Minibinder design against an EthD family reductase

The target is an EthD family reductase from a Dehalococcoidia bacterium.

Target sequence: MLTDMKCLFVVMMDIDEDKEADFNRVYDEEHIPILLQVPGVIDAARFKTSTEGAPKYVAIYEVENADVPESDAFREASDIGEWAPKIRPFTKNRSRIIYERI

Starting binder sequence: MTLAEKLIKEFLEVMKEYGIKGKEAEEFSRNVVKAYQKELQKFWKLVEDEEELSEEDKKLADKIKKDFIKAVKKAAKEYLKKKNR

Modelled complex:
């Protein structure tokens, strides 16, 4: 339930067109399933937009608190698999923003 | 290879073995990971300081991994049965 969420970690980015298929595959097959295992990560989903002036892709993580995205476990998990060596170098316009429930 | 990397490698290998790819892999993995999420997060906490892990905690971490991988294989077999109908 949206009203039960305490904290969101919002990651926006663009990807080179020739890497877009691999980006979506690795994100969905590996990256999200791995990050769901991290202590304090409650849920996650990815979205895309056609709105100009914004990064095309967003991943939204429901987390227990603002410390979770900065935890060692989160950083370690985010480096596992194909993401770090094959995808991350080709990402652009990245933002990582933590939002706490008011 | 860390214990967390080993668990992840085994998890991903099961999906590859059973041909679970693409958007199906996202849905499959979300369902099975969410079902075991509390135990998996306990695993990650236990192995955080892997070099200081007691033999008892190593056995607990290994049990969590084995139980999770067994559940992934069971779910993958059920997935294949549905797909082959």
């Amino acid at each position: 339930m949206l009203t039960d969420m305490k904290c969101l970690f919002v990651v926006m980015m663009d990807i080179d067109e020739d890497k877009e298929a691999d980006f979506n595959r690795v994100y969905d097959e590996e990256h999200i399933p791995i990050l769901l295992q991290v202590p304090g990560v409650i849920d996650a989903a990815r979205f895309k937009t056609s709105t100009e002036g914004a990064p095309k892709y967003v991943a939204i993580y429901e987390v227990e608190n603002a410390d979770v995205p900065e935890s060692d476990a989160f950083r370690e998990a985010s480096d596992i698999g194909e993401w770090a060596p094959k995808i991350r170098p080709f990402t652009k316009n990245r933002s990582r923003i933590i939002y706490e429930r008011i | 290879m860390t214990l967390a990397e080993k668990l992840i490698k085994e998890f991903l290998e099961v999906m590859k073995e059973y041909g679970i790819k693409g958007k199906e892999a996202e849905e499959f993995s979300r369902n099975v990971v969410k079902a075991y999420q509390k135990e998996l997060q306990k695993f990650w906490k236990l192995v955080e300081d892997e070099e200081e892990l007691s033999e008892e905690d190593k056995k607990l971490a290994d049990k969590i991994k084995k139980d999770f991988i067994k559940a992934v294989k069971k779910a993958a077999k059920e997935y294949l049965k549905k797909k082959n109908r």

All structures and outcomes here are computed predictions, and none has been checked by experiment.

1. Ile8→Lys/Lys34→Glu/Gln37→Asn scores far below the starting design, which remains the incumbent. Binder Ile8, in helix 1, originally rests on target Ile34 and Ile80. In helix 2, binder Lys34 forms a salt bridge with target Asp43, and binder Gln37 hydrogen-bonds to the backbone of target Leu36, Val41 and Ile42. The variant cannot be placed reliably on the target. Charge in a hydrophobic patch, an acid facing an acid and a shortened amide are all plausible causes.

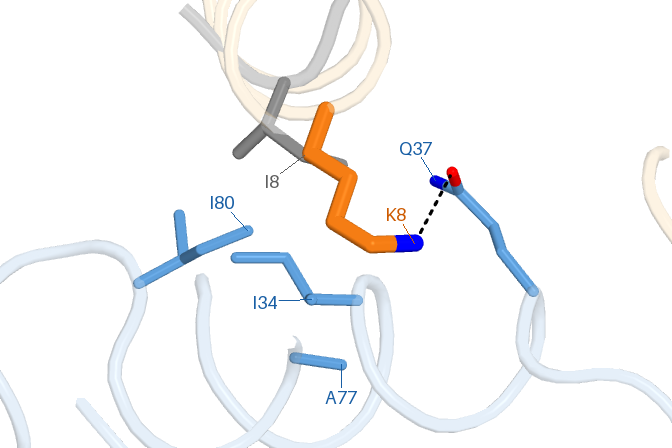
Ile8→Lys near target Ile34, Gln37, Ala77 and Ile80, with the old side chain gray, the new one orange and target residues blue. The close-ups each come from a single predicted structure, whose polar contacts are dashed; the description keeps to bonds found in a majority of the models.

2. Trp44→Tyr ranks lower than the incumbent and is dropped. The tryptophan, in helix 2, hydrogen-bonds to target Gln37 and lies against it, Pro39, Glu76, Ala77 and Ile80. Tyrosine keeps only the packing on Gln37 and Pro39, suggesting that the smaller ring covers this surface less well.

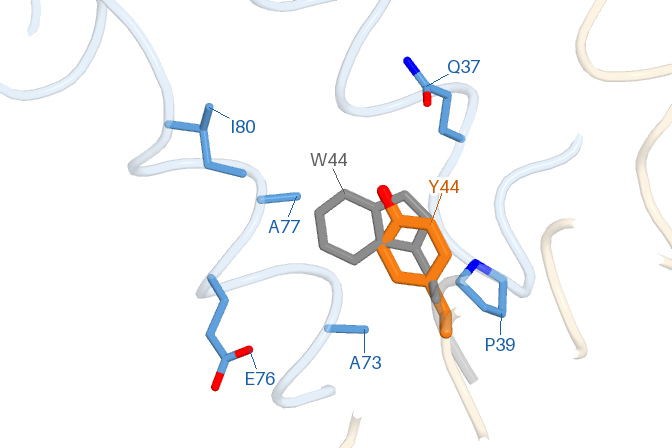
Trp44→Tyr with target Gln37, Pro39, Glu76, Ala77 and Ile80.

3. Met15→Val/Arg30→Ile/Trp44→Tyr is a large predicted loss and is discarded. Binder Met15 only grazes target Glu29, and valine makes no lasting contact. Binder Arg30 gives up a salt bridge to target Asp43 and a hydrogen bond to the target's Ala44 backbone, while isoleucine leans on target Ile32 and Pro33. Tyr44 behaves as before. The lost charge pair may explain the steeper fall, but it is not isolated.

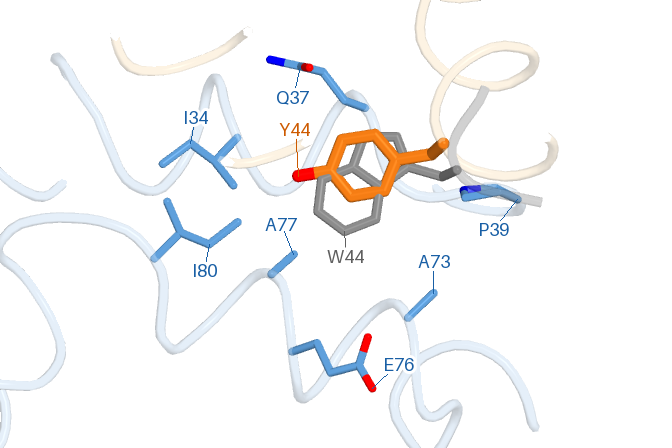
Trp44→Tyr among target Ile34, Gln37, Pro39, Ala77 and Ile80.

4. Leu12→Asn/Lys21→Tyr/Gln41→Ile is expected to be a much weaker binder, so the incumbent stays. In the incumbent, binder Leu12 lies against target Glu30, loop residue Lys21 brushes target Glu29, and binder Gln41 hydrogen-bonds to the backbone of target Leu36, Val38 and Val41. An isoleucine side chain cannot make such bonds, but with no dependable model of the complex, the cause remains open.

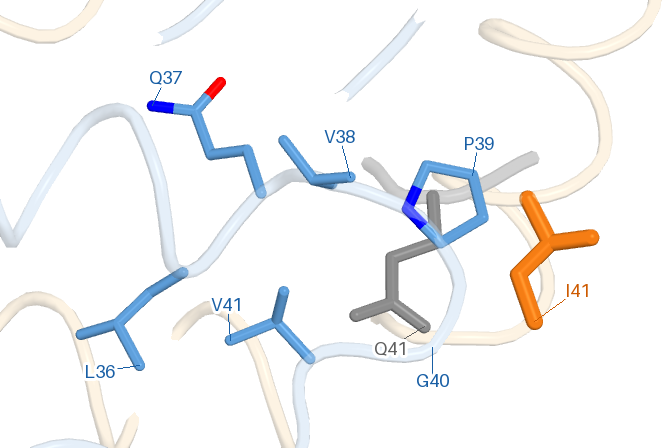
Gln41→Ile beside target Leu36, Val38, Pro39 and Val41.

5. Glu26→Asp/Arg30→Lys/Leu40→Ser, all in helix 2, ranks far lower and is not kept. Binder Asp26 still puts a negative charge beside target Asp28. Binder Lys30 retains the bond to the target's Ala44 backbone and touches target Leu36, but lacks arginine's salt bridge to target Asp43. Serine, like leucine, meets target Gln37, though it offers less surface. Either the missing bridge or the smaller side chain could contribute.

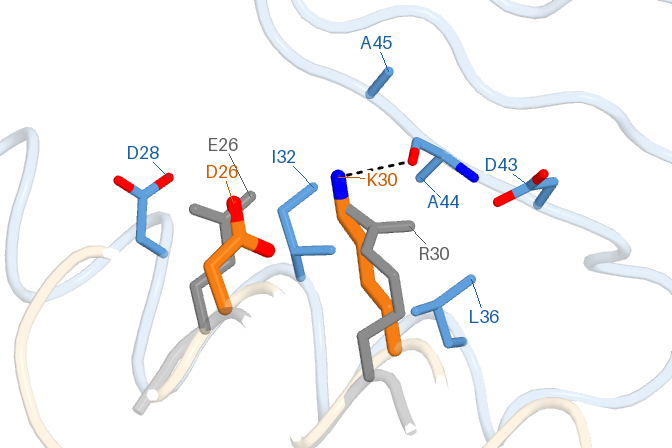
Arg30→Lys and Glu26→Asp with target Asp28, Leu36, Asp43 and Ala44.

6. Gln41→Lys scores about level with the incumbent and is not adopted. Lysine forfeits the glutamine's hydrogen bonds to the target backbone and rests only on target Pro39. Meanwhile, binder Phe11, Leu12 and Met15 gain packing on target Gln37, Ile34 and Pro33, respectively, which may compensate. The glutamine's bonds appear dispensable here.

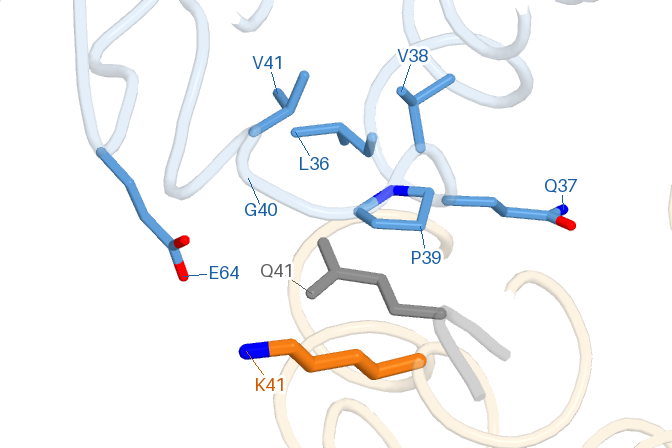
Gln41→Lys beside target Leu36, Val38, Pro39 and Val41.

7. Glu5→Lys is computed to be unfavorable and is set aside. Both side chains lie on target Ile80 from helix 1, so the local contact does not explain the result. Elsewhere, hydrogen bonds disappear between binder Thr2 and target Glu76, and between binder Gln41 and the target's Leu36 backbone.

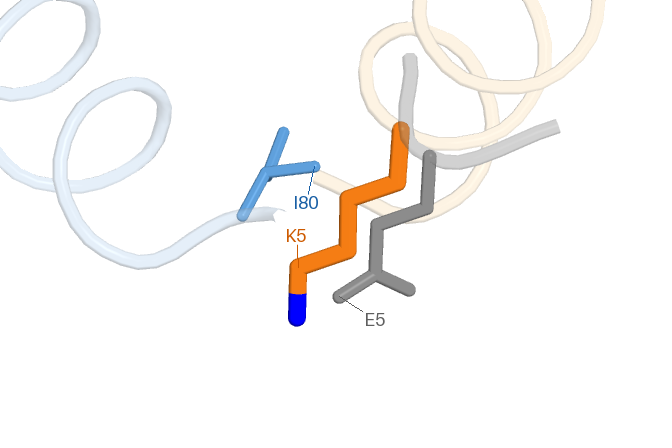
Glu5→Lys next to target Ile80.

8. Glu26→Tyr scores above the incumbent and takes its place. The glutamate sits close to the like charge of target Asp28. Tyrosine keeps the packing on Asp28, extends to target Ile32 and hydrogen-bonds to the target's Ala44 backbone, a bond that binder Arg30 relinquishes. Relief of repulsion and the broader contact of a ring probably both help.

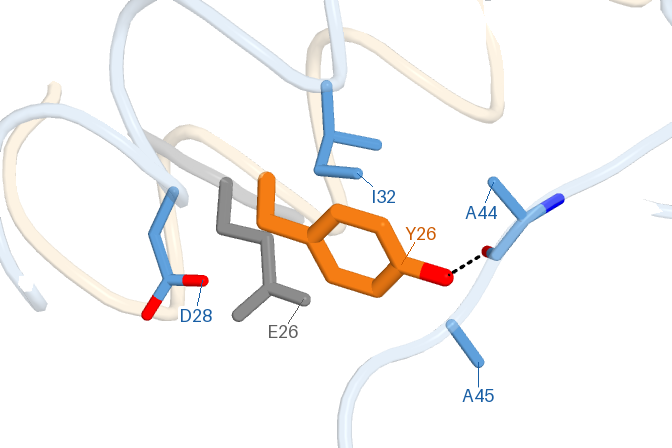
Glu26→Tyr with target Asp28, Ile32 and Ala44.

9. Glu5→Lys/Lys21→Arg/Ser29→Gly is a predicted gain and becomes the incumbent, with Tyr26 retained. Binder Arg21 turns a glancing contact with target Glu29 into packing and a salt bridge, despite the nearby positive charge of target Arg25. Binder Gly29 only skims target Pro33, on which serine rested, and binder Lys5 stays on target Ile80. The new bridge is a plausible contributor, although its share is unknown. Lys5, unfavorable alone in variant 7, is carried along.

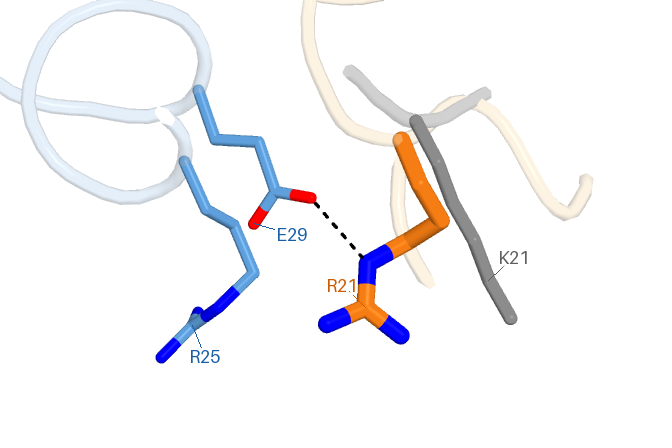
Lys21→Arg near target Arg25 and Glu29.

10. Lys5→Glu/Val33→Ala/Lys34→Glu scores far below the incumbent and is discarded. Binder Glu5 still meets target Ile80 but now lies near the like charge of target Glu76. Binder Ala33 keeps valine's contacts with target Leu36 and Gln37. Binder Glu34 has no persistent partner, losing the lysine's salt bridge to target Asp43 and its bond to the target's Ile42 backbone. Together with variant 1, this suggests that an acid is poorly suited to facing Asp43.

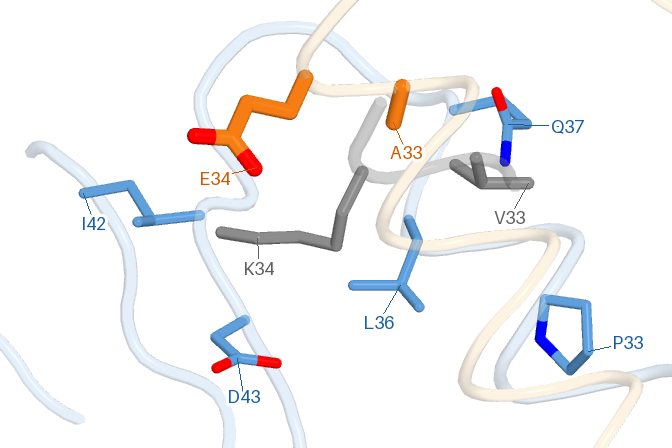
Val33→Ala and Lys34→Glu with target Leu36, Gln37, Ile42 and Asp43.

11. Tyr26→Arg is expected to be a weaker binder, and tyrosine stays. Arginine forms a salt bridge with target Asp28 but loses the packing on target Ile32 and the hydrogen bonds to the backbone of target Asp28 and Ala44. The tyrosine's fit seems to be worth more than a complementary charge.

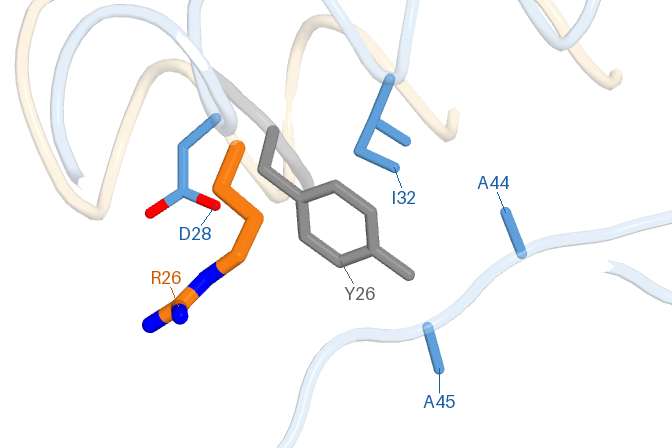
Tyr26→Arg with target Asp28, Ile32 and Ala44.

12. Trp44→Phe is computed to be strongly unfavorable and is dropped. Phenylalanine still lies on target Gln37 and Pro39, but no longer reaches target Ala77 and has no ring nitrogen to hydrogen-bond to Gln37. As with tyrosine, reduced coverage is the likely cost in this background.

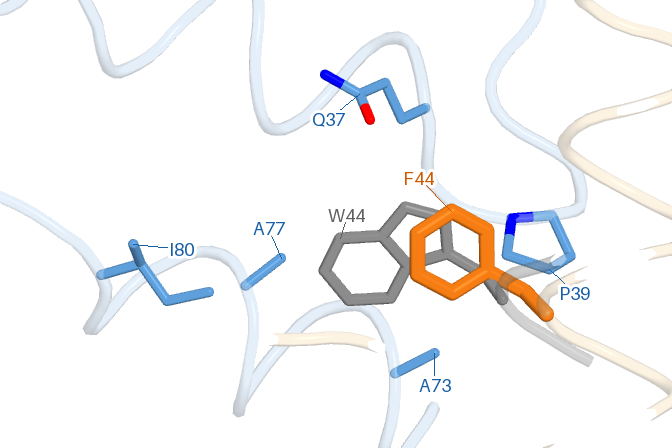
Trp44→Phe with target Gln37, Pro39 and Ala77.

13. Val33→Ser/Lys34→Arg/Trp44→Phe ranks higher than the incumbent, and all three replacements are carried forward. Binder Ser33 stays against target Leu36 and adds a hydrogen bond to its backbone. Binder Arg34 preserves the salt bridge to target Asp43, though not the bond to the target's Ile42 backbone. Phe44 now sits on target Pro39 and Ala73, while binder Thr2 and Lys5 gain contact with target Glu76. Since phenylalanine alone is a large predicted loss, the other replacements must offset it or change its setting, perhaps by reseating the binder.

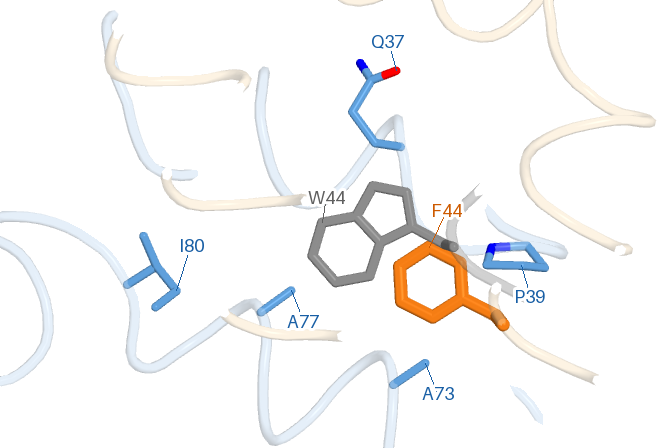
Trp44→Phe with target Gln37, Pro39, Ala73 and Ala77.

14. Ile8→His/Gly22→Ala/Ser33→Leu is a large predicted loss, leaving the incumbent in place. Binder His8 keeps isoleucine's contacts with target Ile34, Ala77 and Ile80 and adds a hydrogen bond to target Gln37. However, binder Ala22 loses the glycine's backbone bond to target Glu29, and binder Leu33 touches target Leu36 and Gln37 without serine's hydrogen bond. The backbone bond from binder Gly29 to target Gln37 also disappears. Added bulk may disturb a close fit, though no single replacement can be blamed.

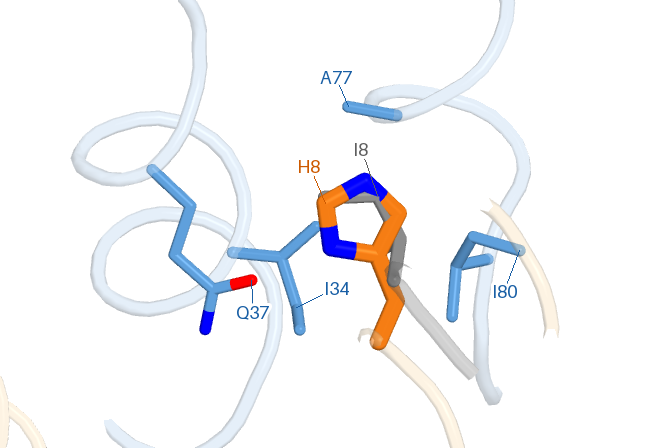
Ile8→His among target Ile34, Gln37, Ala77 and Ile80.

15. Phe11→Leu/Met15→Gln/Gly29→Leu ranks far lower and is not kept. In the incumbent, binder Phe11 covers target Pro33, Ile34 and Gln37, binder Met15 rests on target Pro33, and binder Gly29 bonds through its backbone to target Gln37. No reliable binding arrangement emerges for the variant. Reduced hydrophobic cover or crowding at binder position 29 could be responsible.

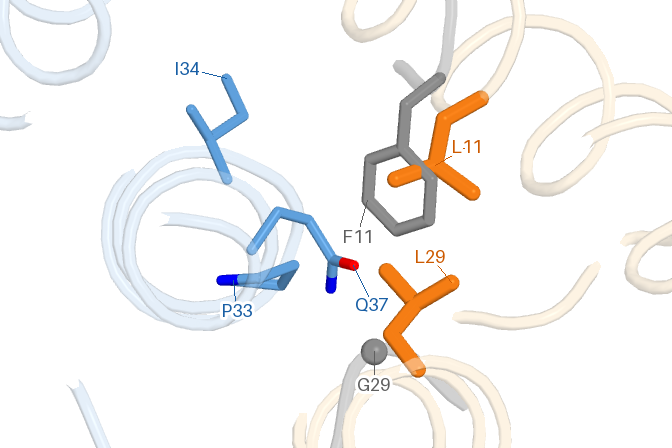
Phe11→Leu and Gly29→Leu with target Pro33, Ile34 and Gln37.

16. Lys9→Arg scores about the same as the incumbent, and lysine is retained. Either side chain, in helix 1, makes only marginal contact with target Ile80. Exchanging one positive residue for another at the rim probably changes little.

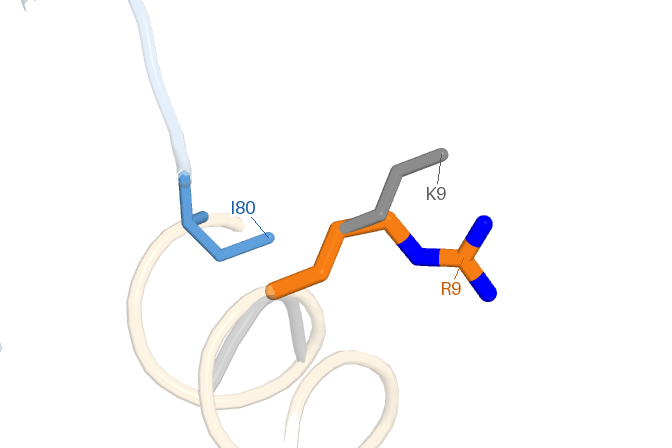
Lys9→Arg near target Ile80.

The best design overall is variant 13, which carries Glu5→Lys/Lys21→Arg/Glu26→Tyr/Ser29→Gly/Val33→Ser/Lys34→Arg/Trp44→Phe. It scores far above the starting design, and its interface is predicted with confidence.

Final binder sequence: MTLAKKLIKEFLEVMKEYGIRGKEAYEFGRNVSRAYQKELQKFFKLVEDEEELSEEDKKLADKIKKDFIKAVKKAAKEYLKKKNR

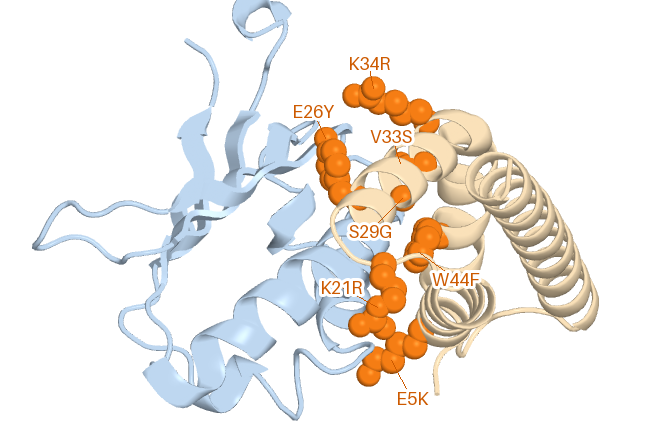
The final complex, with the target pale blue, the binder pale orange and side chains that differ from the start shown as orange spheres.

The predictions favor a hydrophobic face on binder helix 1, with Ile8, Phe11, Leu12 and Met15 covering target Pro33, Ile34, Ala77 and Ile80. Around it, they favor positive side chains at the target's acids: binder Arg30 and Arg34 at Asp43, Arg21 at Glu29, Lys16 at Glu30 and Lys5 at Asp79. Small residues at binder positions 22, 29 and 33 appear to suit close hydrogen bonding to target Glu29, Gln37 and Leu36, respectively. Most of these preferences rest on modelled contacts and combined replacements.

The clearest isolated preference is for tyrosine over glutamate or arginine at binder position 26, where it ends up against target Leu36 and hydrogen-bonded to target Asp43. Binder position 44 places an aromatic ring on target Pro39, with tryptophan favored in single replacements and phenylalanine successful only alongside Ser33 and Arg34. Binder positions 9 and 41 tolerate the replacements tried. The predictions argue against acids facing target Asp28 or Asp43, polar residues in the hydrophobic face, and bulk at the small positions.